Substitutions in an antibody Fv modeled against a LuxR-related regulator

The site on the LuxR C-terminal-related transcriptional regulator from Nannocystis pusilla posed a mixed chemical problem. Nonpolar side chains lay among charged ones, on helices and on a loop ending in a basic tail, so a binder had to cover hydrophobic surface while leaving polar groups hydrated or paired. All structures and binding outcomes described here were computed, and none was measured.

Target sequence: MLTTRQREILVRVASGMAGKEIAGDLGIALKTVEFHKARISQQLGLRSRAAMTRYALEHGLAPLRKRD

Starting Fv: VH: EVKLVESGGGLVKPGGSLKLSCAASGFTVSDYRMSWVRQSPEKRLEWVAEVLPFSSLTYYPDTVTGRFTISRDNAKNILYLEMSSLRSEDTAMYYCTRQMIYLPSGSNFEYWGQGTLVTVSA VL: DILLTQSPASLSASVGETVTITCRASENVSKFLAWYQQKQGKSPQLLVYNANKLAEGVPSRFSGSGSDTQFSLKINTLQPEDFGTYYCQHKLQYPLTFGGGTKLEIK

Here is the predicted structure of the unmutated complex.
């Protein structure tokens, strides 16, 4: 369903990285990161950062966090 | 068939280092959330490292932070655990484990290797 | 860190009996609780995930229940192959922690 590149981006989004940080980490342009984020949102029907993070958590693609 | 085979354990003196390997077959290690879990001589289980799929993002408990490093060699399909500044309390059987990407939350260590024994003794 | 306390630490039972093992979490872990079985000389094996879902290939005589802070593993009609040690484990947050284990021995 998601491509490998899309999964790489989603893991980083769910870990709290900003688009510029993701672009630097993957060695690609910021516009490319934003294109893939938009594509992920469209393809999965996810309308918010919270929804993307929840999807990532449910699929084992996000870090767990210690709750305060 | 999913298979995990650990190696690299042995006897080491306090303060020493070891690098454990986990050879994986039947799946691509970079596609999965992978972890190391250890079992003490008293049979206590402790999670000690994890690396997220499709990334090099890693997480550790305070007991090993700064001393242990989990990593992958995707070309060889091997998961590693580098251990340094070893202490007697690090003596344990070390297991390589795989978690399902698409499983419900609540995480399963669904596949375990046979383990490799690390003994830290003067 | 979330502490998981298992009861009892050990238990003797006969083949054919029904036993229940408990796991108490020091904090609310929702349904994010798994159970593992470890037979002598073997690595742990997943039995139950998300509190009450059986892993693939696990016989229906095993059942998990509970949520939040109180969890149970029930084994109906014990078979000879069920003796070993049972561990609970949570995946709510880092660090992932295990209970201390419950050793189930033949009476």
């Amino acid at each position: 369903m998601l491509t490998t590149r899309q999964r790489e981006i989603l893991v980083r989004v769910a870990s709290g990285m900003a688009g510029k940080e993701i672009a630097g980490d993957l060695g690609i342009a910021l516009k490319t990161v934003e294109f893939h984020k938009a594509r992920i949102s469209q393809q999965l029907g996810l309308r918010s950062r919270a929804a993307m993070t929840r999807y990532a958590l449910e699929h084992g693609l996000a870090p767990l966090r210690k709750r305060d | 068939e999913v298979k995990l085979v650990e190696s690299g354990g042995g006897l080491v003196k306090p303060g020493g280092s070891l690098k454990l390997s986990c050879a994986a077959s039947g799946f691509t290690v970079s596609d999965y959330r992978m972890s190391w879990v250890r079992q003490s001589p008293e049979k206590r289980l402790e999670w000690v490292a994890e690396v997220l799929p499709f990334s090099s993002l890693t997480y550790y408990p305070d007991t090993v932070t700064g001393r242990f490093t989990i990593s992958r060699d995707n070309a060889k399909n091997i998961l590693y655990l580098e251990m340094s500044s070893l202490r007697s309390e690090d003596t344990a059987m070390y297991y390589c484990t795989r978690q399902m990407i698409y499983l419900p939350s609540g995480s399963n260590f669904e596949y375990w290797g046979q383990g490799t024994l690390v003994t830290v003794s003067a | 860190d979330i502490l998981l306390t298992q009861s009892p630490a050990s238990l003797s039972a006969s083949v054919g009996e029904t036993v229940t093992i408990t796991c108490r979490a020091s904090e609310n872990v929702s349904k994010f609780l798994a159970w593992y079985q470890q037979k002598q000389g073997k690595s742990p094996q997943l039995l139950v995930y998300n509190a009450n879902k059986l892993a693939e290939g696990v016989p229906s005589r095993f059942s998990g229940s509970g949520s939040d802070t109180q969890f149970s593993l029930k084994i109906n009609t014990l078979q000879p192959e069920d003796f070993g040690t049972y561990y609970c484990q949570h995946k709510l947050q880092y660090p992932l922690t295990f209970g201390g284990g419950t050793k189930l021995e033949i009476k």

Binder residues carry the prefix H: (heavy chain) or L: (light chain), and unprefixed residues belong to the target. Numbering is sequential along each chain. In the starting model, CDR-H2 lay against R7, E8, V11, R12 and L61 to P63, while CDR-L3 followed P63 to R65. H:R33 hydrogen-bonded to the backbone of G60 and A62. Each step was made on the best design so far, called the parent.

Step 1. The binder with H:L57I was predicted to outbind the parent. In CDR-H2, leucine had only grazed V11 and S15, whereas isoleucine rested against R12. Branching nearer the backbone may have suited the aliphatic stretch of that arginine. L:L92 also gained contact with R65, and this variant became the parent.

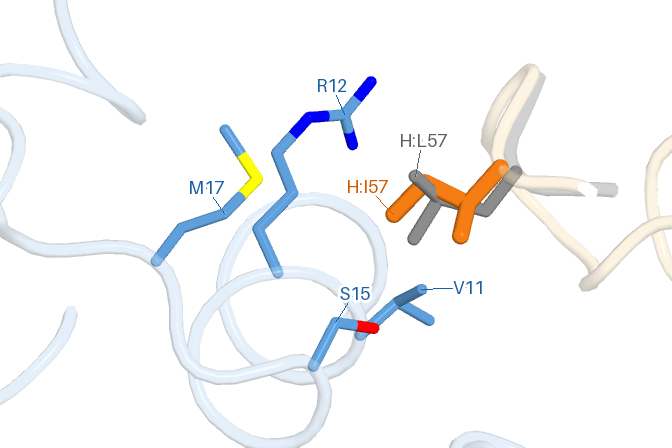
H:L57I near V11, R12, S15 and M17, with the old side chain gray, the new one orange and target residues blue. Throughout, dashed lines are the polar contacts of just the one model drawn; a bond that most other predictions lack is treated as absent in the text.

Step 2. Benchmarked against the parent, the variant with H:R33F and L:Y94F ranked far lower for predicted binding. H:R33 in CDR-H1 had hydrogen-bonded to the A62 backbone, and L:Y94 in CDR-L3 to that of L64. The variant could not be placed reliably. Phenylalanine side chains cannot make such bonds, a plausible cause, although neither substitution was tested alone. The parent was kept.

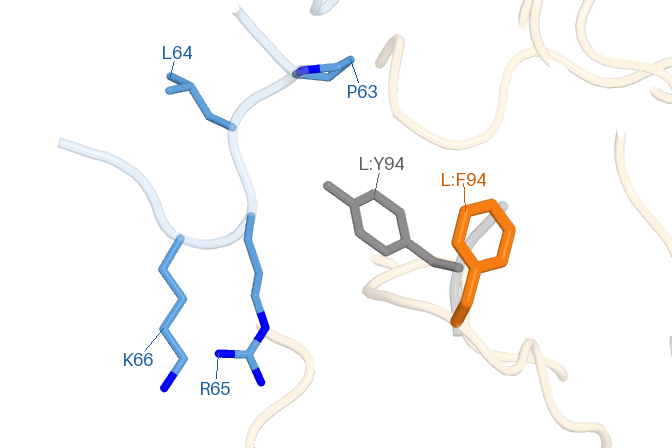
L:Y94F beside target residues P63 to K66.

Step 3. Modeling suggested that H:L52M, H:I57S, L:Y94E and L:P95Q together greatly loosened binding, and they were discarded. In the parent, H:L52 covered V11, A62 and P63, H:I57 met R12, and L:Y94 lay over P63 and L64. L:P95 made no lasting contact. No dependable arrangement emerged, but polar replacements at H:I57 and L:Y94 may have sacrificed nonpolar packing.

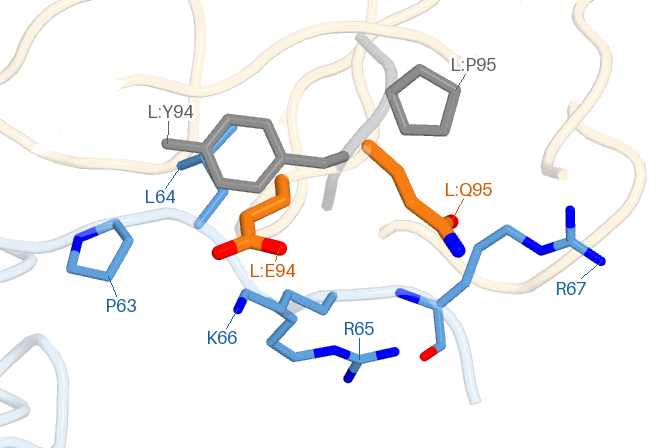
L:Y94E and L:P95Q overlaid on the parent's pose, near P63 to R67.

Step 4. With L:S30Q, predicted affinity for the target was essentially maintained. Neither serine nor the longer glutamine engaged the target consistently from this CDR-L1 position. The contact between L:L92 and R65 disappeared without evident cost, and the parent was retained.

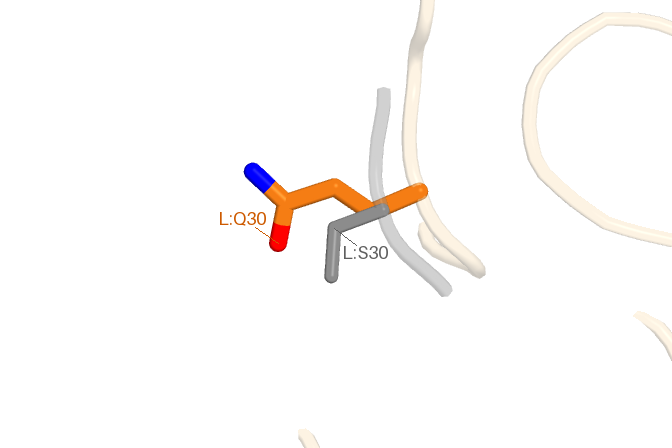
L:S30Q, with no target residue near enough to be drawn.

Step 5. L:L92F left the modeled hold on the target about as it was. Like leucine, phenylalanine lay against R65, and its backbone added a hydrogen bond to that residue. H:Y102 gained contact with H59, but L:Q93 lost its hydrogen bond to R65, so CDR-L3 may simply have traded one bond for another. The substitution was not adopted at this step.

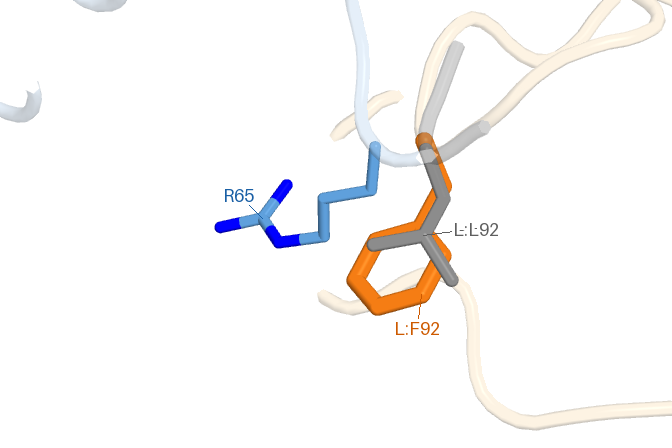
L:L92F next to target residue R65.

Step 6. The combined effect of H:L52V, H:S55L, L:K91R and L:L92F was to reduce predicted binding sharply. The shorter H:V52 kept P63 but lost V11 and A62, while H:L55 settled against V11 and R12. H:F54 exchanged T4 and L61 for V11, and H:I57 lost R12. L:R91 stayed marginal to L64, and L:F92 bonded to R65 as before. Disturbed CDR-H2 packing probably outweighed new CDR-H3 contacts with H59 and L61. The set was dropped.

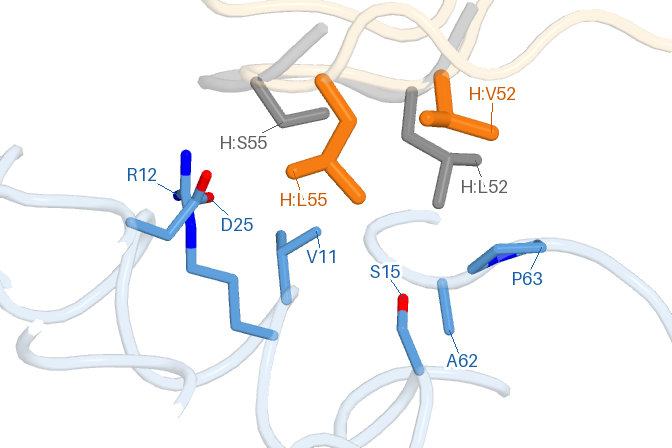
H:L52V and H:S55L with V11, R12, S15, A62 and P63.

Step 7. The binder with H:F54G, H:Y102P, L:K91R and L:L92F was predicted to underperform the parent by a wide margin and was set aside. H:F54 had spanned T4, R7, E8 and L61, and H:Y102 in CDR-H3 had leaned on target L57. The variant had no well-defined placement. Loss of both rings was a likely contributor, as was the effect of glycine and proline on loop shape.

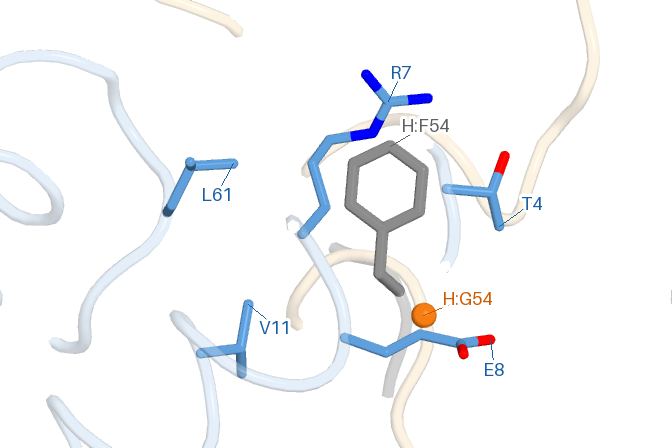
H:F54G among T4, R7, E8, V11 and L61.

Step 8. Against the parent, the variant with H:P53L, H:F54Y, H:S55W and L:Y94F ranked much lower for computed binding. H:P53 and H:F54 had both rested on L61, with H:S55 just reaching V11 and R12. Enlarging three consecutive residues may have crowded the helix, and the L:Y94 hydroxyl was again removed, but the complex was too uncertain to test either idea. The parent stood.

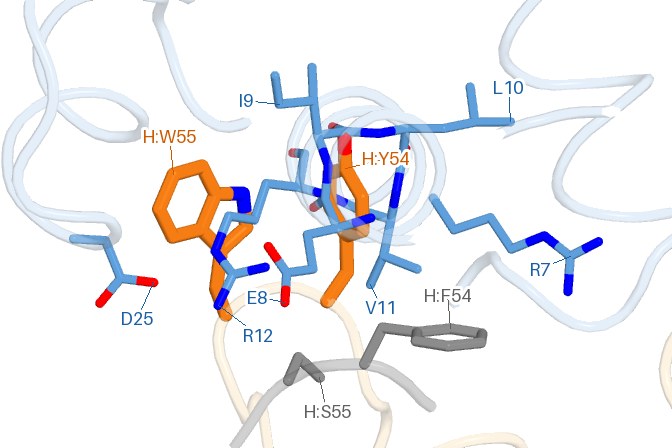
H:F54Y and H:S55W superposed on the parent's pose, beside R7 to R12.

Step 9. Modeling indicated that H:L52F with L:L92R loosened binding severely, and neither was kept. The leucines had contacted V11, A62 and P63 from the heavy chain and R65 from the light chain. No trustworthy binding geometry was found. A rigid ring may have fitted poorly between helix and loop, and arginine may have been repelled by the basic tail.

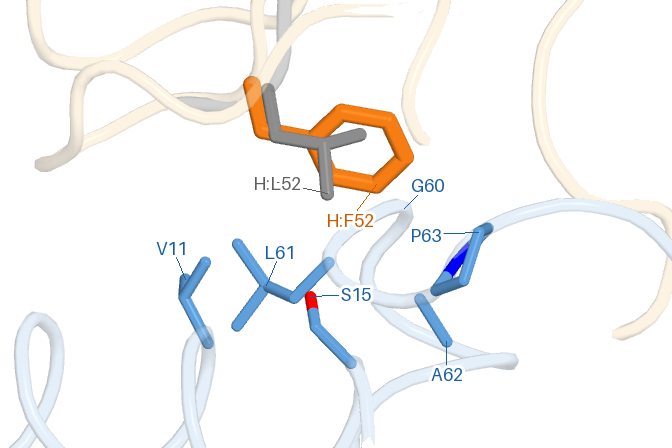
H:L52F with V11, S15 and G60 to P63.

Step 10. With H:I57A and H:S105P, predicted affinity worsened greatly. Alanine gave up the contact that isoleucine had made with R12, while position H:105 in CDR-H3 had no persistent contact in either form. Lost packing was the visible change, but proline could also have distorted its loop. Both were rejected.

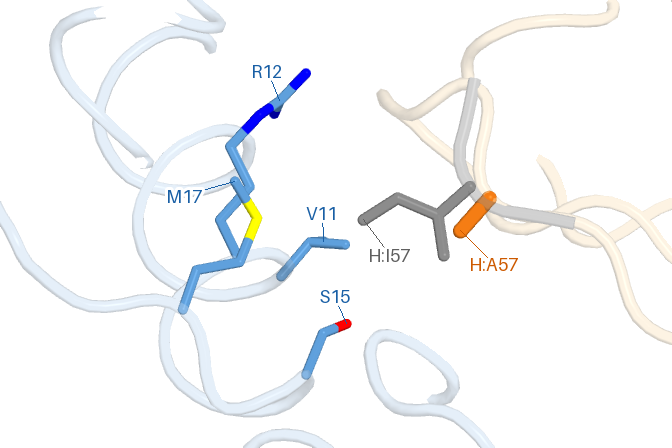
H:I57A facing V11, R12, S15 and M17.

Step 11. H:R33V, H:S55D, H:L103R and L:Q93E left the modeled hold far looser and were not carried forward. H:R33 had bonded to the A62 backbone and L:Q93 to R65, whereas the other two positions were peripheral. The new contacts could not be established. Glutamate might seem suited to a basic tail, but any benefit was masked, possibly by the loss of H:R33.

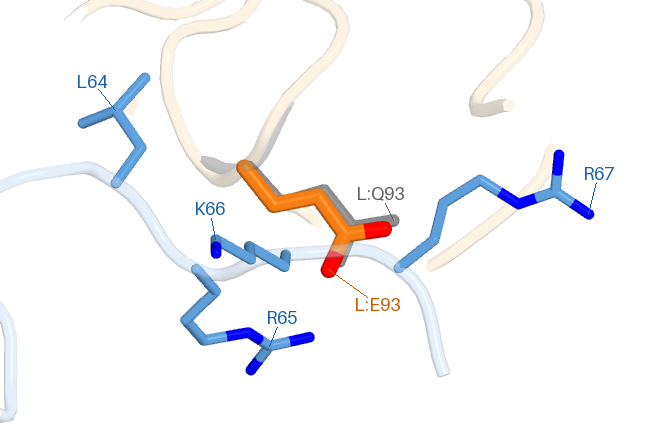
L:Q93E laid onto the parent's pose, alongside L64 to R67.

Step 12. The effect of L:P95A with L:L96P was a large reduction in predicted binding, so the parent remained. L:L96 had lain against L64, and L:P95, though not a regular contact, may have shaped the CDR-L3 turn. The variant lacked a credible docked position. Shifting the proline by one residue removed the leucine and could have displaced neighboring L:Y94.

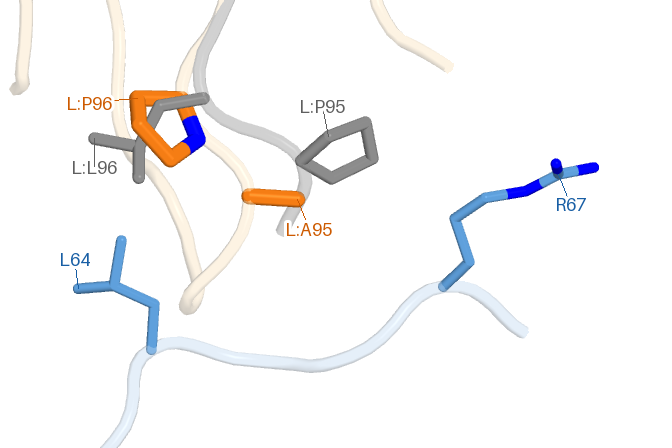
L:P95A and L:L96P overlaid on the parent's pose, with L64 and R67.

Step 13. The binder with H:Y32F and L:Q93M was predicted to outbind the parent and replaced it. Methionine gave up the glutamine's hydrogen bond to R65 but lay along both R65 and R67, as a flexible nonpolar chain can against arginines. The salt bridge to R67 passed from L:D1 to L:E27, and H:I101 gained contact with L64. Position H:32 had no stable contact before or after, which made L:Q93M the likelier contributor, although it was not isolated.

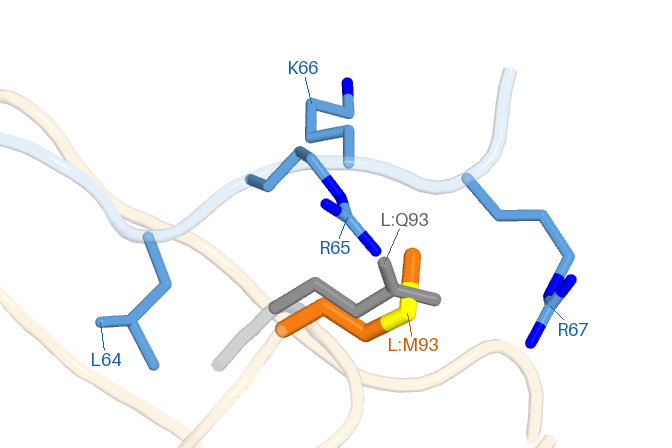
L:Q93M beside target residues L64 to R67.

Step 14. Compared with the new parent, the variant with H:S30G, H:Y102L, L:S30Q and L:L92F ranked higher for predicted binding, and all four were carried forward. L:L92 had only skimmed L64 and R65, whereas L:F92 packed against R65 and bonded to it through the backbone. L:Q30 brushed R65, and H:G30 made no sustained contact. Position H:102 exchanged packing on target L57 for glancing contact with E58 and H59, and H:I101 lost L64. Both light-chain substitutions had been neutral singly, so the gain could have reflected their pairing, the altered parent or the heavy-chain changes.

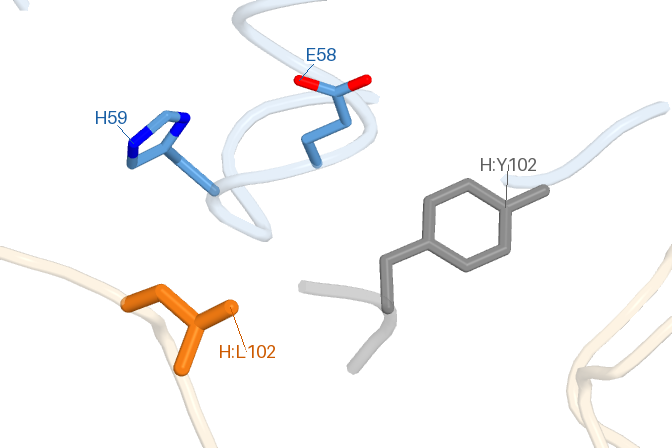
H:Y102L near E58 and H59, with the earlier binder laid onto the new pose.

Step 15. Modeling suggested that H:I57F, L:F32I, L:Y94R and L:L96F loosened binding greatly, and the set was discarded. H:I57 and L:F32 made only light contacts in this parent, but L:Y94 and L:L96 both pressed on L64. The variant's placement was unresolved. A positive charge near the basic tail, or extra bulk against L64, could have disrupted CDR-L3 packing.

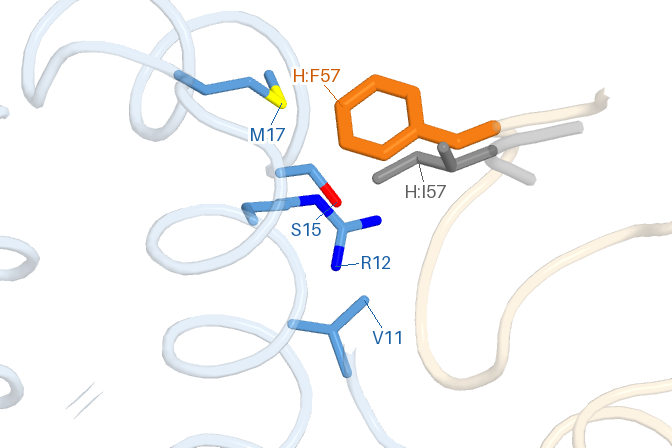
H:I57F superposed on the parent's pose, near V11, R12, S15 and M17.

Step 16. With H:R33A, H:Y59W, H:L103Y and L:F92S, computed affinity fell steeply, and the parent was retained. H:R33 had bonded to the G60 and A62 backbone, H:Y59 had covered P63 and K66, and L:F92 had engaged R65. H:L103 had scarcely reached R7. Without a reliable complex the cause stayed open, although truncating two contacting side chains and enlarging a third were all plausible liabilities.

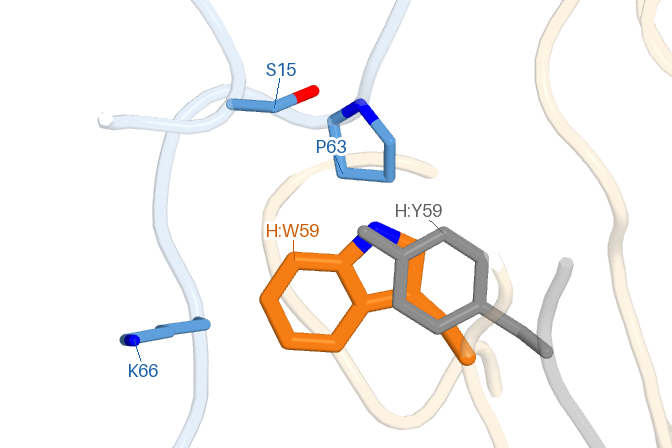
H:Y59W with S15, P63 and K66.

Step 17. H:F54A, H:L103M, L:E27D and L:F92Y left the predicted hold much looser and were not adopted. H:A54 kept R7, E8 and the backbone hydrogen bond to R12 but lost T4 and L61. The shorter L:D27 no longer paired with R67. L:Y92 preserved the R65 contacts, and H:M103 remained peripheral. The lost ring and ion pair probably outweighed a new salt bridge between H:D31 and R7.

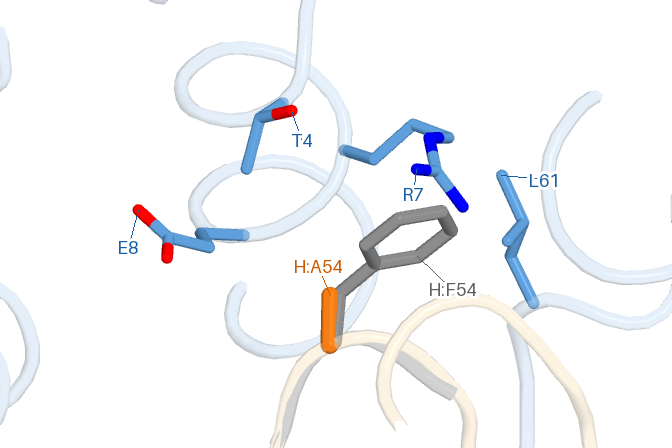
H:F54A among T4, R7, E8 and L61.

The best design was that of step 14, which carried H:S30G, H:Y32F, H:L57I, H:Y102L, L:S30Q, L:L92F and L:Q93M. It ranked far above the start for predicted binding, and its interface was modeled with moderate confidence.

Final Fv: VH: EVKLVESGGGLVKPGGSLKLSCAASGFTVGDFRMSWVRQSPEKRLEWVAEVLPFSSITYYPDTVTGRFTISRDNAKNILYLEMSSLRSEDTAMYYCTRQMILLPSGSNFEYWGQGTLVTVSA VL: DILLTQSPASLSASVGETVTITCRASENVQKFLAWYQQKQGKSPQLLVYNANKLAEGVPSRFSGSGSDTQFSLKINTLQPEDFGTYYCQHKFMYPLTFGGGTKLEIK

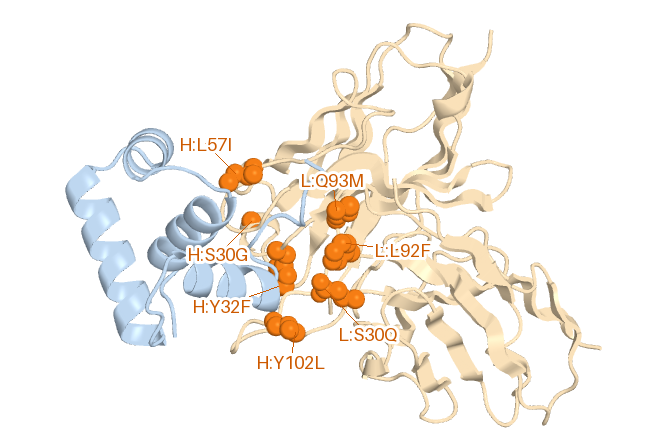
The final complex, with the target pale blue, the binder pale orange and side chains differing from the start as orange spheres.

Overall, the predictions favored close nonpolar packing combined with hydrogen bonds to the target loop's backbone. On the heavy chain, this meant arginine at H:33 for the G60 and A62 backbone, leucine at H:52 against V11, A62 and P63, and proline at H:53 against L61. Aromatic rings served at H:54, bridging the helix and L61, and at H:59, over P63 and K66. Isoleucine in place of leucine at H:57 was the only gain traced to a single substitution. On the light chain, the favored design held L64 with L:Y94 and L:L96, met the tail arginines with large nonpolar side chains at L:92 and L:93, and reached R67 with glutamate at L:27.

The predictions disfavored variants that replaced H:R33 or L:Y94, changed the size or shape of H:L52, shrank H:F54 or H:I57, enlarged the CDR-H2 tip, introduced proline into either CDR3, or added arginine to CDR-L3. Those changes were all tested in combinations, so each is a caution rather than an individually established rule.